Mutating a nanobody against a PepSY domain-containing protein

The target is a PepSY domain-containing protein from Gammaproteobacteria, with the sequence: MVNKSILLSFLIFTGSFLWAAENKAACENISKAQAVSIAQSAIKGKALSASRSKRGDTVVYRVKVLLENGRVRTILVDGCKGQVIKVD

The starting nanobody, numbered sequentially rather than by an antibody scheme, is: EVQLVESGGGVVQPGGSLRLSCAASGSIDSIEIMAWYRQAPGKQRELVALISGETTKYSADSVKGRFTISRVNAKDTVYLQMNSLRPEDTALYYCYMEIWSGGEEGPYWGQGTLVTVSS

The two are predicted to dock like this:
Amino acid sequence: MVNKSILLSFLIFTGSFLWAAENKAACENISKAQAVSIAQSAIKGKALSASRSKRGDTVVYRVKVLLENGRVRTILVDGCKGQVIKVD
Amino acid sequence: EVQLVESGGGVVQPGGSLRLSCAASGSIDSIEIMAWYRQAPGKQRELVALISGETTKYSADSVKGRFTISRVNAKDTVYLQMNSLRPEDTALYYCYMEIWSGGEEGPYWGQGTLVTVSS
Repeated sequence: MVNKSILLSFLIFTGSFLWAAENKAACENISKAQAVSIAQSAIKGKALSASRSKRGDTVVYRVKVLLENGRVRTILVDGCKGQVIKVD
Repeated sequence: EVQLVESGGGVVQPGGSLRLSCAASGSIDSIEIMAWYRQAPGKQRELVALISGETTKYSADSVKGRFTISRVNAKDTVYLQMNSLRPEDTALYYCYMEIWSGGEEGPYWGQGTLVTVSS
């Protein structure tokens, strides 16, 4: 009477869905220069000005860009997340 | 409420000079951008000159050295000094401003003033 133990080697892909750890304990405000760079990545043009304004508990950068076609656009950039909120 | 009024257009011979002015009126808190655009017959509107804040200036290559933009904050007024005018400068010239009024900023255009450079 023969007992056979079958050792199955599983390559266990522990599927680390590495949830990108959303480290949001504190907002690191971006600089004015970073806000300008973000705005120019969204719309190609020459930066004319950037201003920082407070909207409630958030900081918003208003970046004015001169396009090649001669139009001026205003890009609102979230000072915490570094994301474009709106293009006027 | 907020209105832009241009003046100073006219007919001038080649090599002549004109000074355009544009005044903003109404409830004005501040003005960040002041500019002049032009549209010649058969062409698209183009930027001629712009001033951002007090001292940051831009001029189109076609007018550099001949046209000078300036502003007077006490009058909410922008000027365009046009020297050494050429037939190619013939166009309808528009004033443009970005004005803070009532806690909001918005773009404003004038109705245009005609400049004709002709012999």

All structures and binding effects described here are computed predictions, not measurements.

The first variant carries E98I and S101A, both in CDR3, and is predicted to engage the target more strongly than the starting design. The binder's Glu98 forms a salt bridge with target Lys64, whereas Ile98 packs against that lysine and target Val72. Lysine has a long hydrocarbon stem beneath its charge, so it can suit a nonpolar partner. New contacts also appear with target Leu48 and Lys46. Position 101 makes no steady contact either way, which suggests that Ile98 matters more, though the mutations are not separated. Both are carried forward.

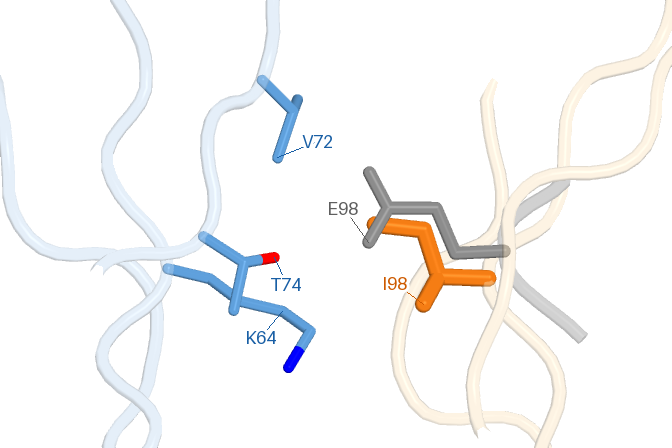
E98I beside target Lys64, Val72 and Thr74, with the old side chain in gray, the new one in orange and the target's residues in blue. The close-ups each come from a single predicted structure, whose polar contacts are dashed; the text goes by what most predictions agree on, which may be fewer bonds.

With E32L in CDR1 and Y58E in CDR2, the predicted strength of binding shrinks sharply. Leu32 cannot make the hydrogen bond to target Ser49 or the salt bridge to target Lys64 that Glu32 provides. Glu58 gains a salt bridge with target Lys46 but gives up the tyrosine's contact with target Leu48. The binder shifts, and its Ile33 and Trp100 lose contacts too. Either mutation could be responsible, and neither is kept.

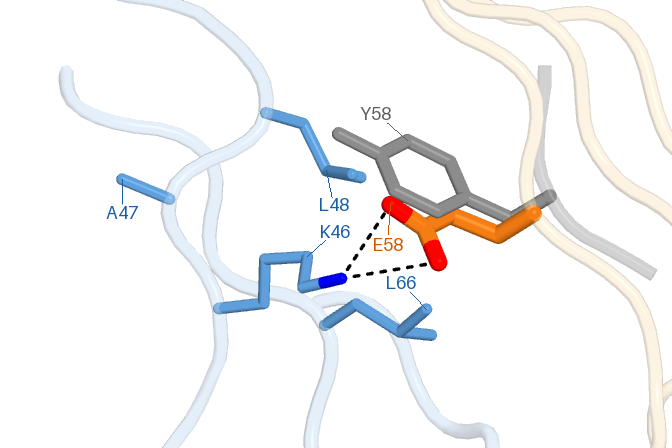
Y58E with target Lys46, Ala47, Leu48 and Leu66.

Variant E32D behaves as an improved binder in the prediction. Aspartate is one methylene shorter than glutamate, yet it keeps the hydrogen bond to target Ser49 and the salt bridge to target Lys64. Packing against that lysine is lost, both here and at the binder's Ile33. Perhaps the shorter side chain makes the same polar bonds with less flexibility to give up. This becomes the best design so far.

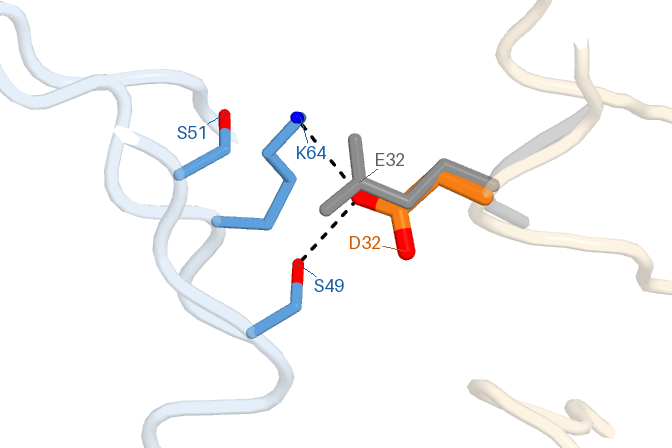
E32D with target Ser49, Ser51 and Lys64.

Compared with the best design so far, the binder carrying Y58D and, in CDR3, Y96F shows a large loss of predicted affinity. The binder's Tyr58 rests on target Leu66, and its Tyr96 only grazes target Val72. The variant has no reliable modelled placement, so its contacts cannot be read. Putting a short, charged side chain against a leucine seems more disruptive than removing a hydroxyl at 96, but that is an inference.

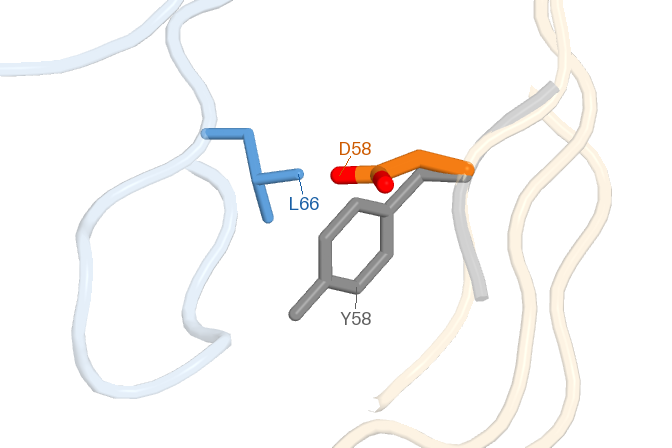
Y58D near target Leu66, with the variant laid onto the earlier design's pose.

The S52I variant, mutated in CDR2, is predicted to engage the target far less strongly than the best design so far. The binder's Ser52 packs against target Leu48 and hydrogen bonds to its backbone, while Ile52 keeps only the packing. The binder's Asp32 and Ile33 pick up contacts with target Lys64. Isoleucine may be too bulky here, although the contacts alone do not establish the cause.

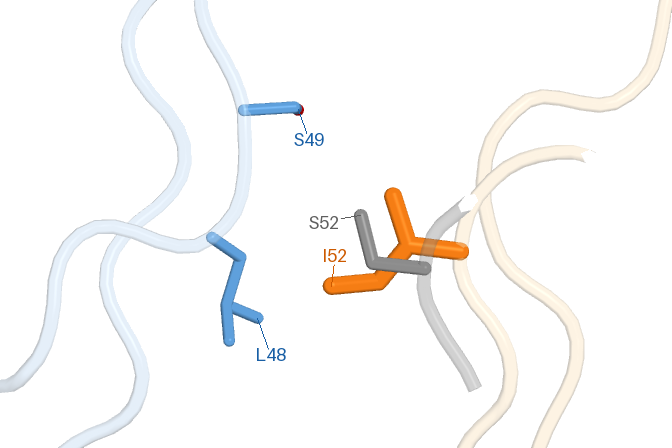
S52I with target Leu48 and Ser49.

For D32E with I98E, which restores both original glutamates, the computed strength of binding falls. Glu98 regains its salt bridge to target Lys64, while Glu32 keeps the hydrogen bond to target Ser49 but loses its own bridge to the lysine. The acids may be competing for the same charge. The binder's Ile33 also moves from target Leu48 to Lys64. Undoing E32D should be costly in itself, so the share due to I98E is unclear.

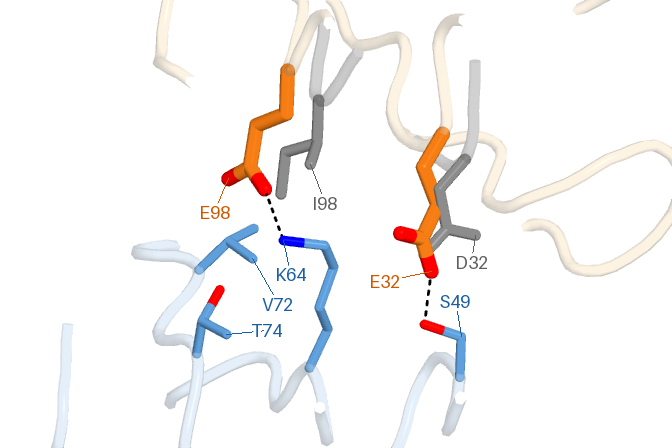
I98E and D32E with target Ser49, Lys64, Val72 and Thr74.

Variant Y58F with Y96F is modelled as roughly equivalent to the best design so far, which stays in place. Phe58 lies against target Lys46 and Leu48 instead of Leu66, and Phe96 packs more closely on target Val72. Neither tyrosine hydroxyl seems necessary. Since Phe96 is tolerated here, the earlier loss with Y58D and Y96F more likely comes from the aspartate.

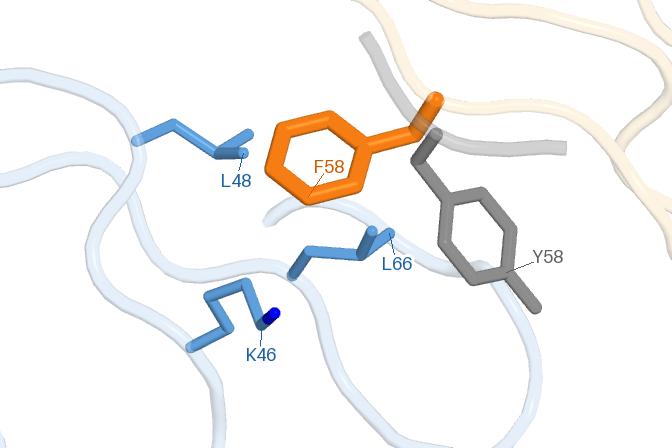
Y58F with target Lys46, Leu48 and Leu66.

The binder carrying S52R shows a steep loss of predicted affinity. Like the serine, Arg52 packs on target Leu48 and hydrogen bonds to its backbone, and it also reaches target Ser49. Further contacts form with target Lys64 and Val72, so lost contacts do not explain the result. As with isoleucine, size may be the problem, here compounded by a positive charge on a lysine-rich face of the target.

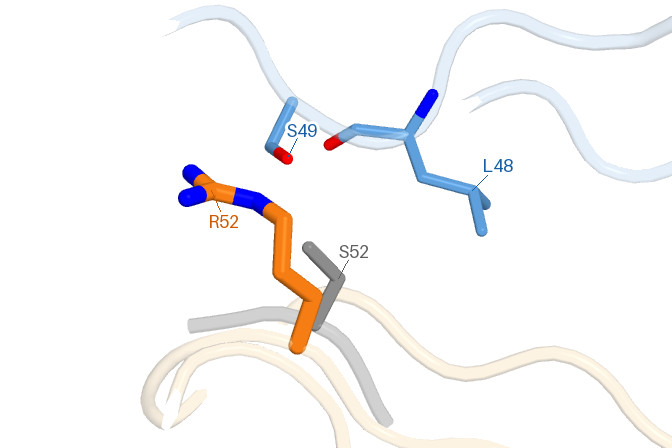
S52R with target Leu48 and Ser49.

The variant with I33Q in CDR1 and K57D in CDR2 is expected to engage the target much less strongly than the best design so far. The binder's Ile33 packs on target Leu48, and its Lys57 only brushes target Lys46. No dependable complex emerges for the variant. A polar glutamine would plausibly make a poor partner for the leucine, but the charge reversal at 57 may contribute too.

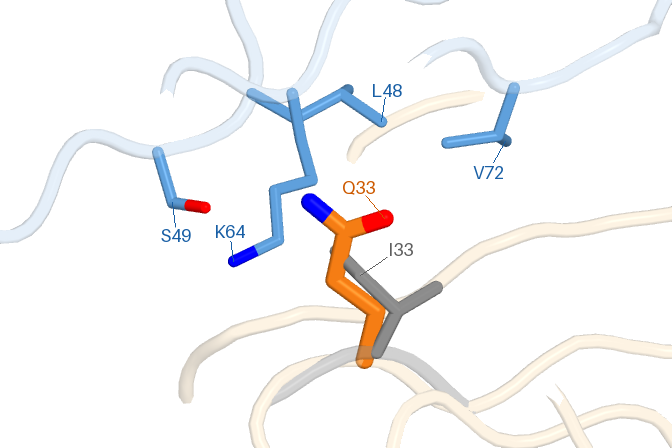
I33Q near target Leu48, Ser49, Lys64 and Val72, with the variant laid onto the earlier design's pose.

With D32P and, in CDR2, L50G, predicted binding weakens drastically. Proline cannot reproduce the bonds from the binder's Asp32 to target Ser49 and Lys64, and glycine removes the side chain with which its Leu50 covers target Leu48. Both also change backbone flexibility. The variant's position on the target is uncertain, and either mutation could account for that.

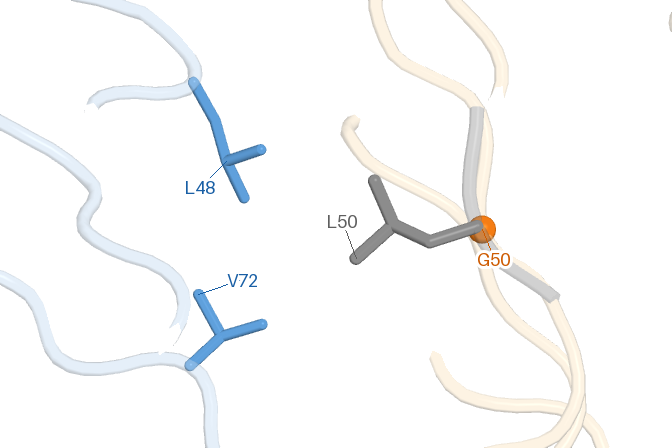
L50G near target Leu48 and Val72, with the variant laid onto the earlier design's pose.

Variant Y58L behaves much like the best design so far in the prediction, and is not adopted. Leu58 packs on target Lys46 in place of the tyrosine's contact with target Leu66. Elsewhere, the binder's Tyr96 settles on target Val72, its Glu105 gains a backbone hydrogen bond to target Arg62, and its framework Leu47 leaves target Gly70. Position 58 apparently needs no aromatic ring if a sizeable nonpolar side chain remains.

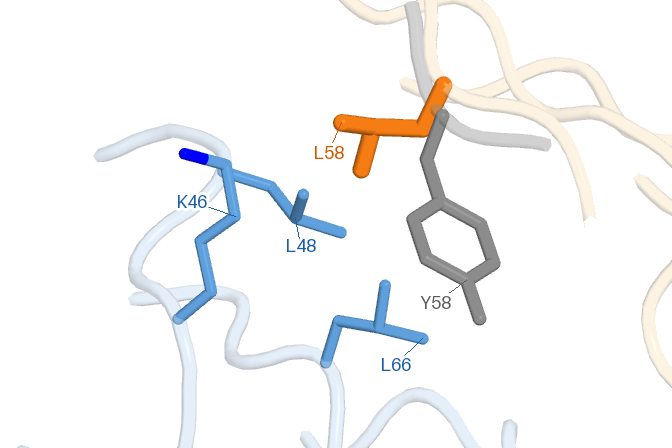
Y58L with target Lys46, Leu48 and Leu66.

Compared with the best design so far, the binder carrying Y58L and I98D shows a large loss of computed affinity. Leu58 again packs on target Lys46, and since Y58L alone is neutral, the loss points to I98D. Asp98 keeps the isoleucine's contact with target Lys64 and even adds a salt bridge. A likely explanation is that the binder's Asp32 and Glu105 already pair with this lysine, so another acid crowds like charges together while removing nonpolar surface.

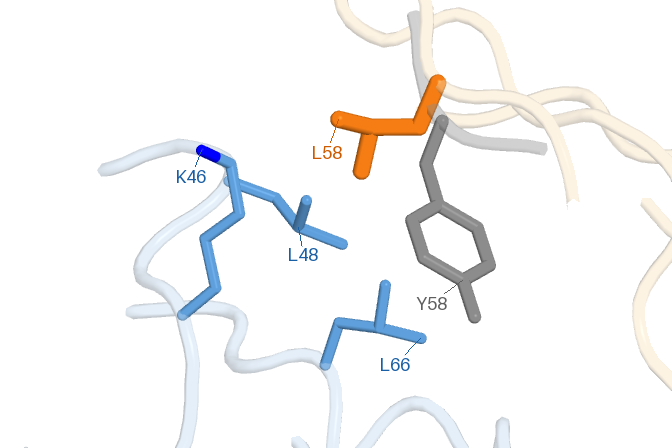
Y58L, from the variant that also carries I98D, with target Lys46, Leu48 and Leu66.

The variant with S52V and E54D, both in CDR2, is predicted to engage the target more strongly than the best design so far. Val52 packs on target Leu48 without the serine's hydrogen bond, and position 54 has no lasting contact before or after. The binder's Lys57 gains a backbone hydrogen bond to target Lys46, its Ile33 meets target Lys64, and its Tyr96 meets target Val72, while its Leu47 leaves target Gly70. Valine may fit where the larger isoleucine does not, though E54D could contribute indirectly. Both mutations are carried forward.

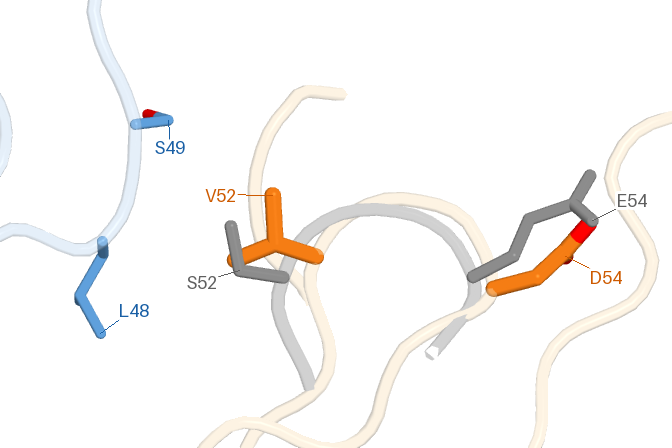
S52V and E54D with target Leu48 and Ser49.

For I33P with L50A, the modelled strength of binding drops steeply. The binder's Ile33 packs on target Leu48 and Lys64, but Pro33 scarcely reaches either. Ala50 is likewise too short to maintain the contact of Leu50 with target Leu48. Their separate effects are unknown, but together they strip nonpolar cover from the same target leucine, which probably explains the loss.

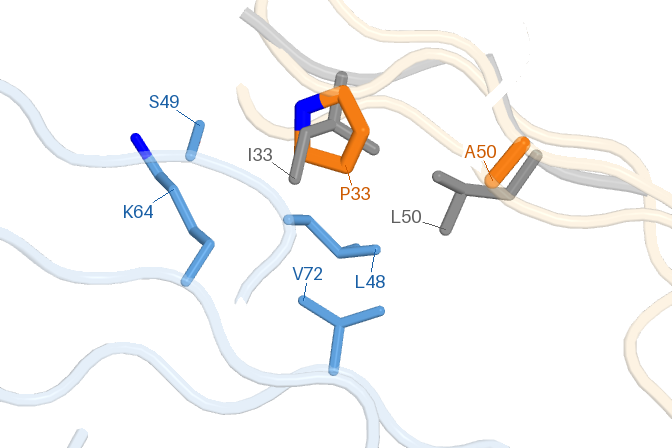
I33P and L50A with target Leu48, Ser49, Lys64 and Val72.

Variant D32E with V52N behaves as a severely compromised binder in the prediction. Glu32 keeps the bonds to target Ser49 and Lys64, although it has already proved less favorable than aspartate. Asn52 hydrogen bonds to the backbone of target Leu48 but loses the valine's packing, and the bond between the binder's Lys57 and target Lys46 disappears. Both mutations may contribute, and restoring a hydrogen bond at 52 does not compensate.

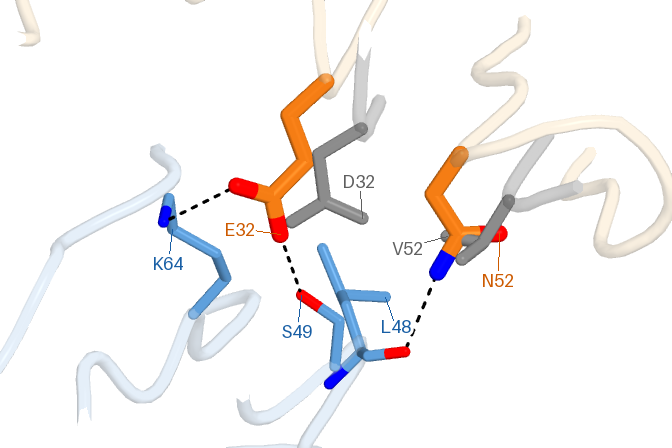
D32E and V52N with target Leu48, Ser49 and Lys64.

The binder carrying E105P, in CDR3, shows a large loss of predicted affinity. Its Glu105 forms salt bridges with target Arg62 and Lys64, and also meets Arg62 through packing and a backbone hydrogen bond. Proline has no charge and no backbone NH, and it constrains the loop. The variant cannot be placed with confidence, so the position looks important, but charge and loop shape cannot be disentangled.

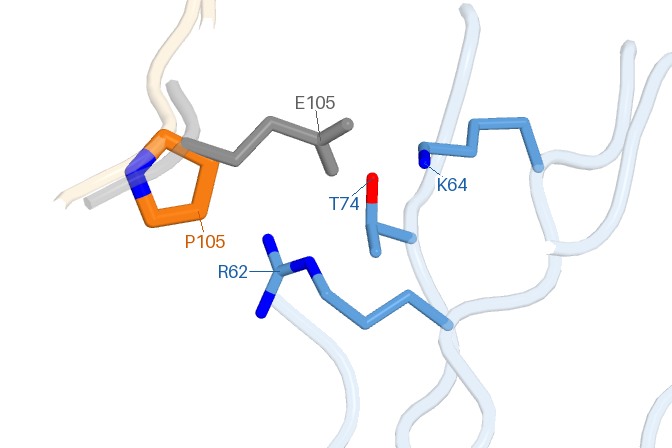
E105P near target Arg62, Lys64 and Thr74, with the variant laid onto the earlier design's pose.

The variant with Y58D and I98R is expected to engage the target far less strongly than the best design so far. It replaces the binder's Tyr58, which rests on target Leu66, and its Ile98, which rests on target Lys64. No trustworthy pose is found. Arg98 would probably be repelled by the lysine, but Y58D has appeared in a large loss before and could be sufficient.

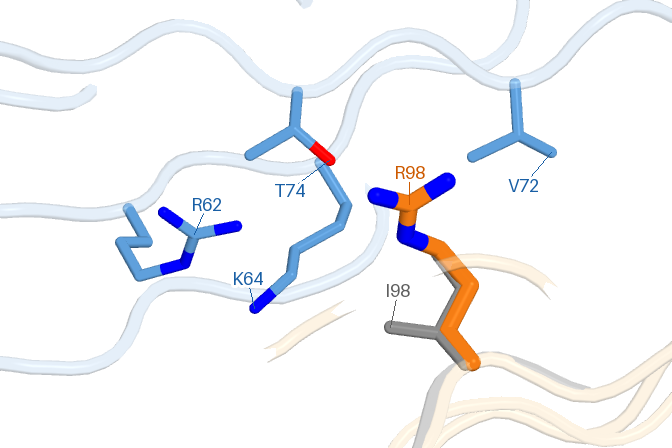
I98R near target Arg62, Lys64, Val72 and Thr74, with the variant laid onto the earlier design's pose.

With Y96W and E105D, the predicted strength of binding persists at about the same level. Trp96 packs on target Val72 as the tyrosine does, and Asp105 retains the glutamate's contacts with target Arg62 and Lys64, although the binder's Ile98 loses touch with that lysine. Both positions seem to tolerate a change of size when their chemistry is preserved. Neither mutation is kept.

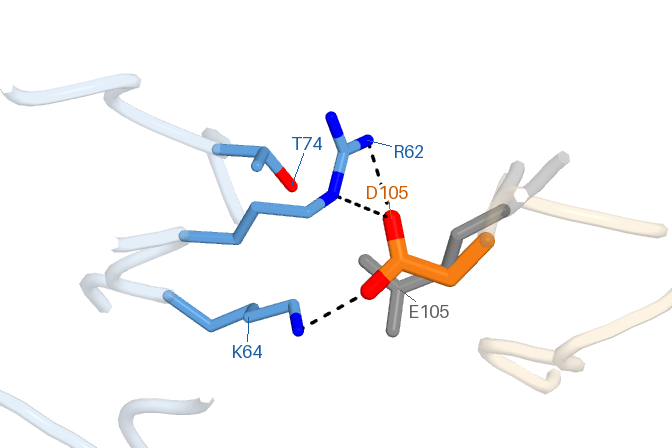
E105D with target Arg62, Lys64 and Thr74.

The best design overall carries E32D, S52V, E54D, E98I and S101A. It is predicted to bind far better than the starting nanobody, with a confidently modelled interface. Its sequence is: EVQLVESGGGVVQPGGSLRLSCAASGSIDSIDIMAWYRQAPGKQRELVALIVGDTTKYSADSVKGRFTISRVNAKDTVYLQMNSLRPEDTALYYCYMIIWAGGEEGPYWGQGTLVTVSS

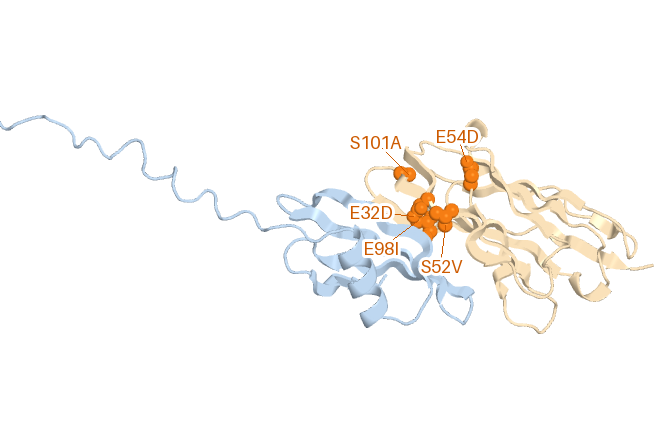
The final complex, with the target in pale blue, the binder in pale orange and the side chains that differ from the start as orange spheres.

The predictions favor a binder that covers the target's nonpolar strand residues and places acids selectively beside its basic ones. Target Leu48 is covered by the binder's Ile33, Leu50 and Val52. Position 52 appears to need a small side chain that can pack, such as valine or serine. Target Leu66 meets the binder's Leu47 and Tyr58, with phenylalanine or leucine also acceptable at 58, and target Val72 accepts an aromatic residue at 96.

On the polar side, the predictions favor aspartate at binder position 32 for target Ser49 and Lys64, an acid at 105 for target Arg62 and Lys64, and a nonpolar isoleucine at 98 against Lys64. The binder's Trp100 on target Arg62 and the hydrogen bond from its Tyr37 to the backbone of target Gly70 also support the final interface, though neither is tested by mutation. The predictions argue against bulky residues at 52, an added acid at 98 and proline at 105. On the weaker evidence of paired mutations, they also disfavor acids at 58, arginine at 98, and smaller or more polar residues at 33 and 50.